An aspartate on a loop between helices marks this site on an ArsC family protein from Pseudomonadota, offering a binder both a negative charge and a backbone open to hydrogen bonding.

Target sequence: MTTLYGIKNCDTVKKARSWLEQHKVDYRFHDFRADGLTSAQVETWIAEIGLDALVNKRSTTWKELDDAIKNNFSEATAAKVISANPTLIKRPLLDTGKQKHVGFKDTEYGAIFN

Starting minibinder, 75 residues: SLDEILAAIYLKEVDIMSKLSKKQKKEQIKITKIIIKIYEFKHKNATSKDDKELYKKLVKLNKSILMMKQNLYLQ

Here is the predicted structure of the unmutated complex.
């Protein structure tokens, strides 16, 4: 089962959803705000794709986090921080069941789905 | 270090918040807002540089805690 994660009103997420629908890919959309996110789920994402690939440190969410949290941000602490602040996640996140992919580009989705 | 202690406090608050009922989460948000007001008052009235900096850090930490609590309450 393919799941697309993100925030419903994000432009890049909308582009990814339009591409999937146009190409008749069966998928489920998971909205971080409406549907939530657990620290256990984030731990699996960190393990599979890496913390640096997952987290947008240029986001307003990151910039507004207290310095103590940012200075102590590591694989041991990150999952809880991210699950409580899911707008830290680069979006969209595509999970095909076989691989996970961050971001959206036509060519990349074409390669993933053939 | 002080930053390590502050980060540990934040992470503990995440753990506590995640186990609470919806009603308990709402009460936690109210309590955190009161704590912020108290530290803002202490920051404004602190006379030493060290106390002023400490209370400023506590205000910022509790604002991050408030944001986290509000996010988890809406889930």
């Amino acid at each position: 089962m393919t799941t697309l994660y993100g925030i419903k009103n994000c432009d890049t997420v909308k582009k990814a959803r339009s591409w999937l629908e146009q190409h008749k890919v069966d998928y489920r959309f998971h909205d971080f705000r409406a549907d939530g996110l657990t620290s256990a789920q984030v731990e699996t994402w960190i393990a599979e794709i890496g913390l640096d690939a997952l987290v947008n440190k240029r986001s307003t969410t990151w910039k507004e986090l207290d310095d103590a949290i940012k200075n102590n941000f590591s694989e041991a602490t990150a999952a809880k921080v991210i699950s409580a602040n899911p707008t830290l996640i680069k979006r969209p996140l595509l999970d095909t069941g076989k691989q996970k992919h961050v971001g959206f580009k036509d060519t990349e989705y074409g390669a993933i789905f053939n | 270090s002080l930053d390590e202690i502050l980060a540990a406090i934040y992470l503990k608050e995440v753990d506590i918040m995640s186990k609470l009922s919806k009603k308990q989460k709402k009460e936690q948000i109210k309590i955190t807002k009161i704590i912020i007001k108290i530290y803002e008052f202490k920051h404004k009235n602190a006379t030493s540089k060290d106390d002023k900096e400490l209370y400023k850090k506590l205000v910022k930490l509790n604002k991050s805690i408030l944001m986290m609590k509000q996010n988890l309450y809406l889930q």

All structures and binding effects described here come from computational prediction, not laboratory measurement.

The aspartate is target D66, which meets L61 and S64 of the binder's third helix. Along the binder's first helix, L6, Y10, L11 and V14 cover target A68, I69, T77 and A84, while binder D15 pairs with target K80. Each variant mutates the baseline, meaning the best design so far, and is compared with it.

## Position 3

The binder changes from D to F at position 3, and predicted binding declines sharply. In the first helix, D3 rests on target A68 and hydrogen-bonds with target N71 and, through backbone, N72. The variant has no reliable placement; an aromatic ring may suit this polar edge poorly.

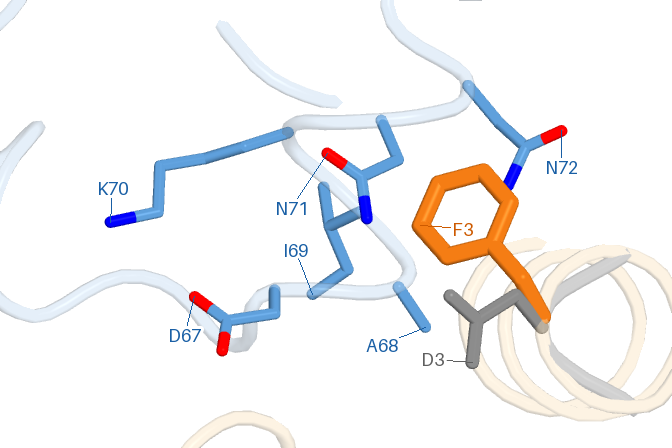
D to F at position 3, overlaid on the baseline pose near target D67 to N72, with the old side chain gray, the new orange and target residues blue. Here and below, any dashes link polar atoms that lie close in one sampled model; some don't hold up in repeat predictions, and the text doesn't count them.

## Position 18

With S to R at position 18, predicted binding is enhanced. The first-helix serine has no lasting contact, whereas arginine hydrogen-bonds to target S83 and the backbones of L37 and S83. Its length probably brings donors within reach of these acceptors. R18 joins the baseline.

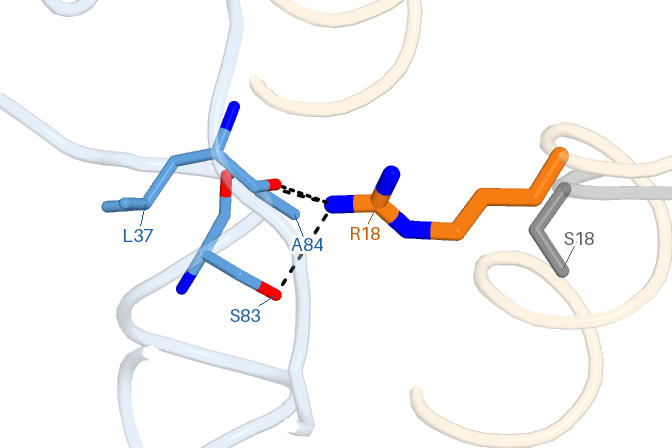
S to R at position 18, beside target L37, S83 and A84.

## Positions 61 and 64

Combining L to F at position 61 with S to R at position 64 is predicted to be very unfavorable. Both original residues hydrogen-bond with target D66 through backbone groups. The variant's pose is uncertain, and this pairing cannot assign blame to either mutation.

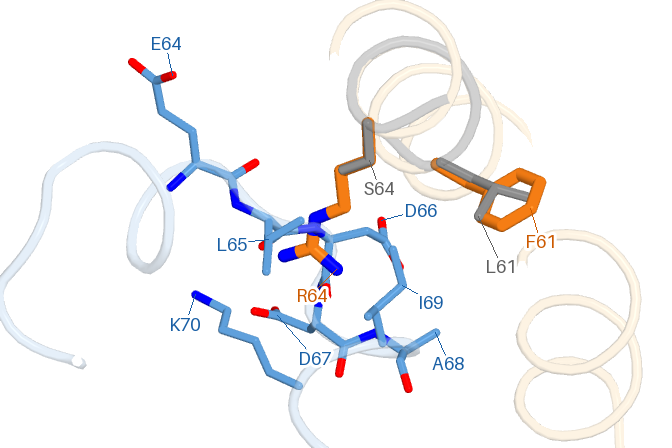
L to F at position 61 and S to R at position 64, overlaid on the baseline pose near target E64 to K70.

## Position 4

The mutation is E to Q at position 4, and computed binding falls steeply. E4, in the first helix, only grazes target N72, and the variant cannot be placed reliably. A negative charge disappears, but the contacts do not explain the loss.

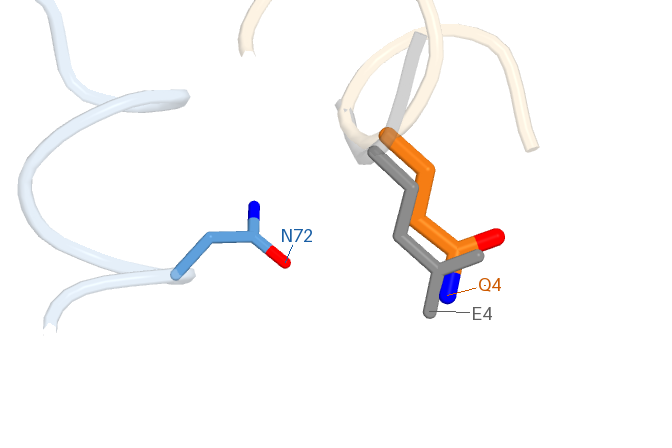
E to Q at position 4, overlaid on the baseline pose near target N72.

## Position 75

With Q to T at position 75, modelled binding is greatly diminished. The binder's terminal glutamine lies against target G36 and hydrogen-bonds to the S83 backbone. No dependable pose emerges for threonine, which may be too short to span them.

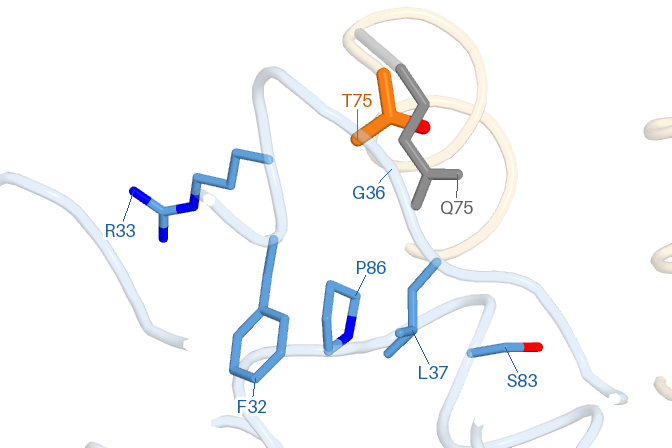
Q to T at position 75, overlaid on the baseline pose near target G36 and S83.

## Positions 61 and 64 again

Pairing L to K at position 61 with S to N at position 64 is strongly unfavorable for predicted binding. No convincing complex forms in the model. Either mutation could disturb the third helix's close approach to target D66.

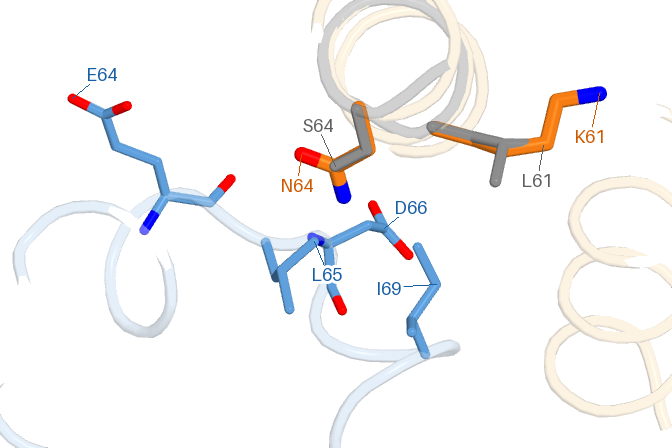
L to K at position 61 and S to N at position 64, overlaid on the baseline pose near target E64, L65, D66 and I69.

## Position 7

The binder changes from A to I at position 7, and predicted binding improves. Alanine touches only target N72; isoleucine also reaches I69 and T77, plausibly filling space beside the first helix. Elsewhere, binder N71 gains contact with target P86, and binder D3 loses its hydrogen bond to target N71. I7 is carried forward.

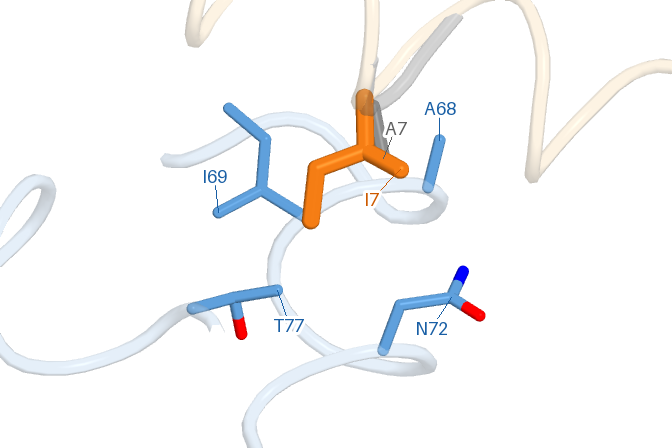
A to I at position 7, among target A68, I69, N72 and T77.

## Threonine at 18

With R to T at position 18, expected binding is diminished. Threonine makes no stable contact, giving up arginine's hydrogen bonds to target L37 and S83, probably for lack of reach. Binder N71 also leaves target P86.

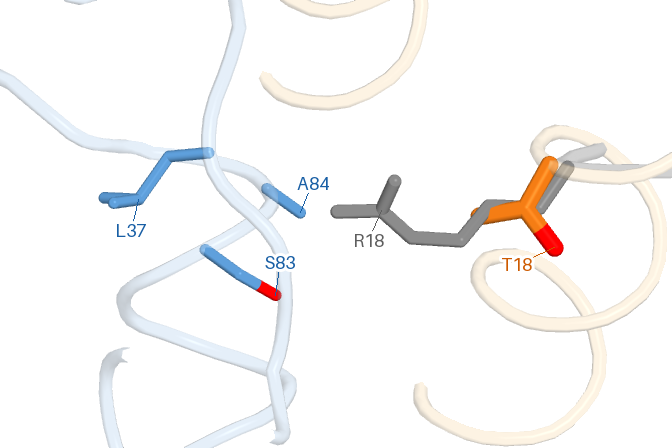
R to T at position 18, beside target L37, S83 and A84.

## Glutamine at 18

R to Q at position 18 is unfavorable for predicted binding. Glutamine merely brushes target S83, suggesting that a mid-length donor cannot replace arginine. Binder M67 shifts from target T61 to E64, and binder K60 and N71 lose target D67 and P86, respectively.

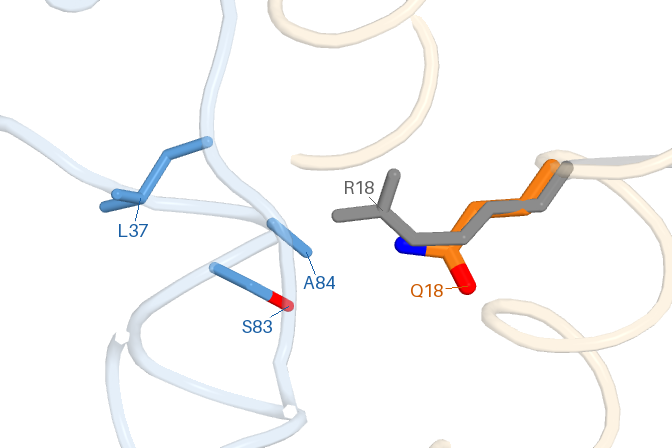
R to Q at position 18, beside target L37, S83 and A84.

## Position 10

The mutation is Y to M at position 10, and the computed outcome is a large decline. This first-helix tyrosine lies against target I69 and V81 and hydrogen-bonds to N85. Methionine has neither ring nor hydroxyl, which may explain why its pose remains unresolved.

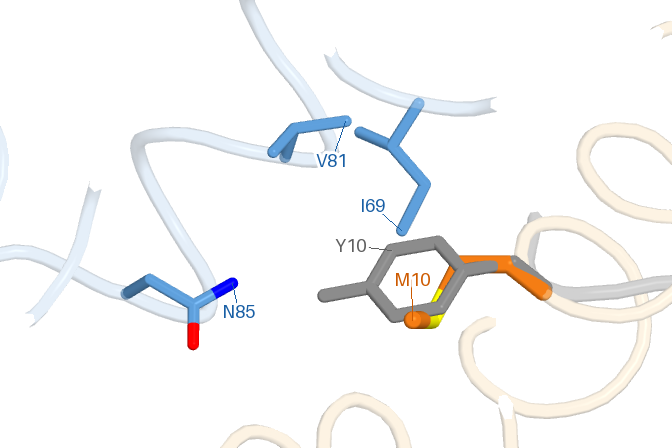
Y to M at position 10, overlaid on the baseline pose near target I69, V81 and N85.

## Isoleucine at 75

With Q to I at position 75, predicted binding weakens. Packing against target G36 gives way to glancing contact with F32, R33 and G36. Binder S64 and M67 gain target E64, but binder N71 loses target A84 and P86, and binder K60 loses target D67. Like threonine, isoleucine branches near the backbone and may fit this terminus poorly.

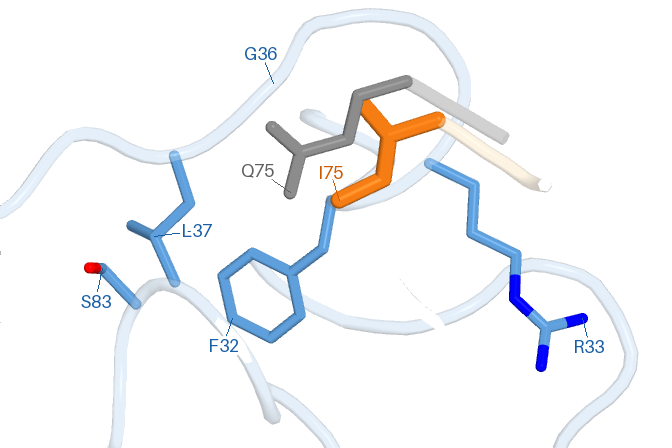
Q to I at position 75, near target F32, R33 and G36.

## Position 64

S to M at position 64 is highly unfavorable for modelled binding. Serine hydrogen-bonds to the target D66 backbone, while methionine yields no trustworthy pose. Every variant with a larger residue here fares badly, suggesting a tight space suited to a small hydroxyl group.

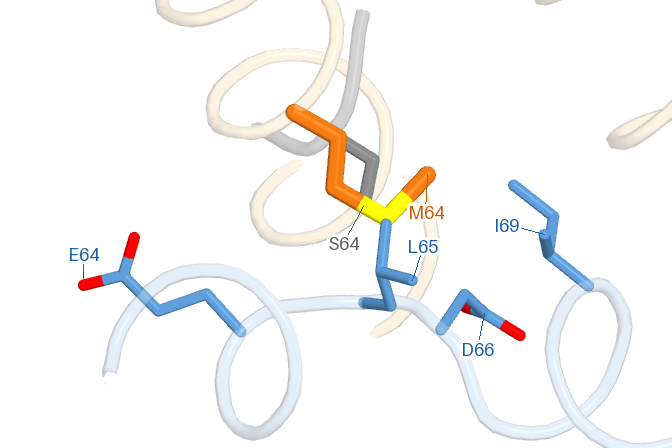
S to M at position 64, near target E64, L65, D66 and I69.

## Position 61

The binder changes from L to F at position 61, and the prediction is an improvement. Phenylalanine keeps the packing against target D66 without the backbone hydrogen bond. Binder K57 gains a salt bridge to D66, perhaps outweighing the approach of binder D3's like charge and the lost bridge between binder K60 and target D67. F61 is kept, and arginine at 64 becomes the likelier culprit in the earlier pairing.

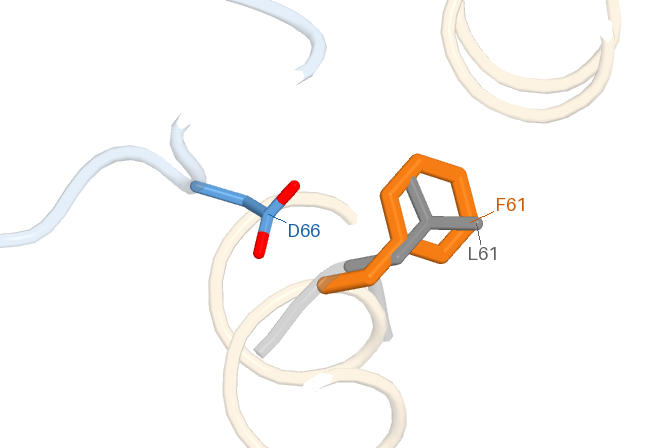
L to F at position 61, against target D66.

## Positions 14 and 57

With V to A at position 14 and K to Q at position 57, predicted binding is much diminished. Alanine scarcely reaches target A84, which valine covers, and neutral glutamine forfeits the salt bridge to target D66. Either loss could be responsible. Renewed bonds from binder K60 to target D67 and binder F61 to target D66 apparently cannot compensate.

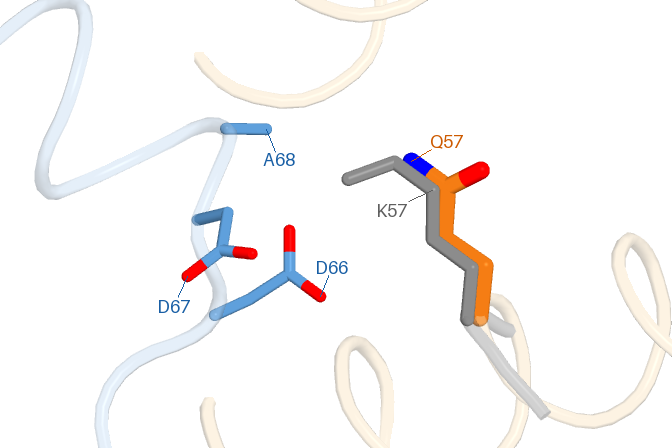
K to Q at position 57, near target D66, D67 and A68.

## Leucine at 10

Y to L at position 10 is predicted to be very unfavorable. Leucine retains target I69 but loses V81 and the N85 hydrogen bond. Binder M68 picks up target V81, while binder L6 and L11 lose target A68 and T77. As with methionine, hydrophobicity alone seems insufficient.

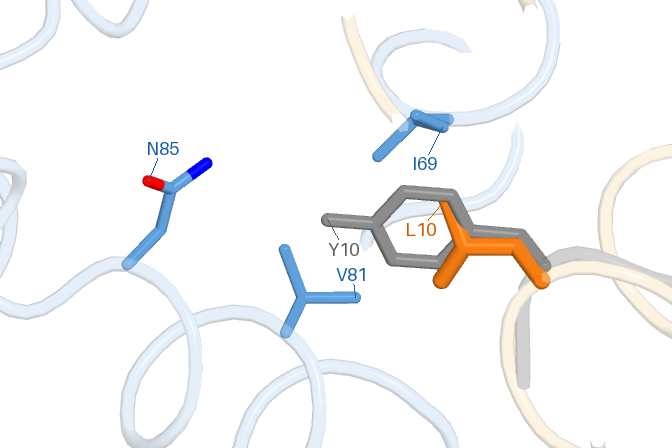
Y to L at position 10, near target I69, V81 and N85.

## Position 74

The mutation is L to Q at position 74, and computed binding is essentially unchanged. At the end of the third helix, both side chains only skim target R33, so polarity probably matters little. The baseline keeps leucine.

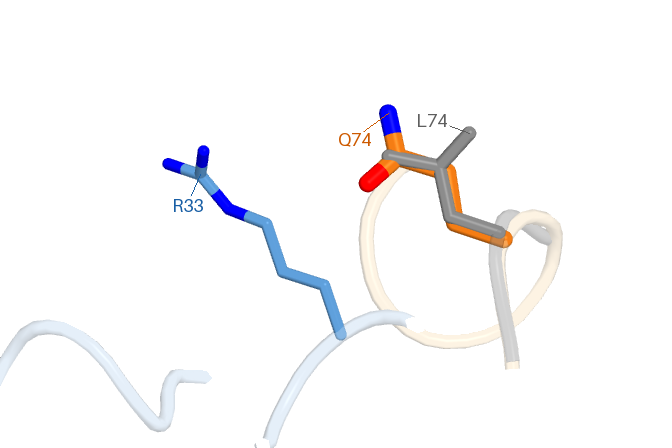
L to Q at position 74, beside target R33.

## Positions 7 and 74

With I to M at position 7 and L to Q at position 74, predicted binding is enhanced. In the current baseline, isoleucine touches only target I69 and N72; flexible methionine also reaches T77, although binder Y10 loses target V81. Binder Q74 still just skims target R33 and is neutral alone, so methionine probably supplies the gain. Both mutations are kept.

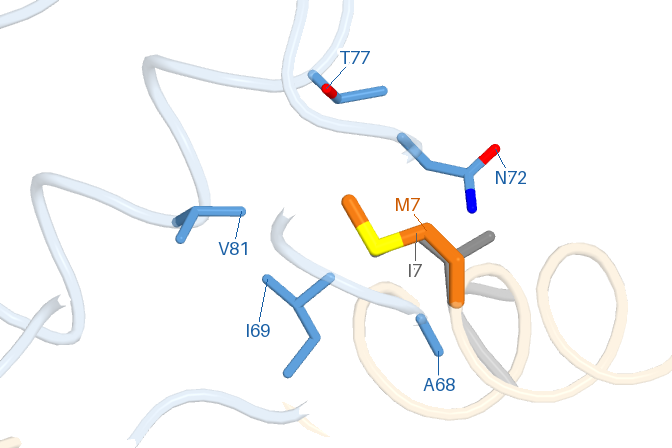
I to M at position 7, among target I69, N72, T77 and V81.

## What the target favors

The best design carries M7, R18, F61 and Q74, with a confidently modelled interface and far better predicted binding than the start.

Final sequence: SLDEILMAIYLKEVDIMRKLSKKQKKEQIKITKIIIKIYEFKHKNATSKDDKELYKKLVKFNKSILMMKQNLYQQ

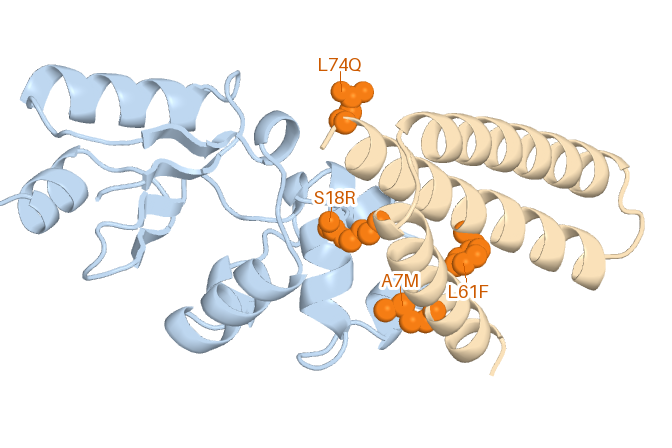
The final complex, with the target pale blue, the binder pale orange and mutated side chains as orange spheres.

On the binder's first helix, the predictions favor a sizeable hydrophobic residue at 7 against target I69, N72 and T77, tyrosine at 10 for target I69 and N85, and arginine at 18 to reach target L37 and S83. Around target D66, they favor phenylalanine at 61 and a small serine at 64. Binder V14 and K57, tested only together, are best retained for packing on target A84 and pairing with target D66, as is binder Q75 beside target G36.

The predictions disfavor shorter side chains at 18, nonaromatic hydrophobic ones at 10, bulk at 64 and branching near the backbone at 75. They also caution against replacing binder D3 or E4, although each is probed with only one substitute.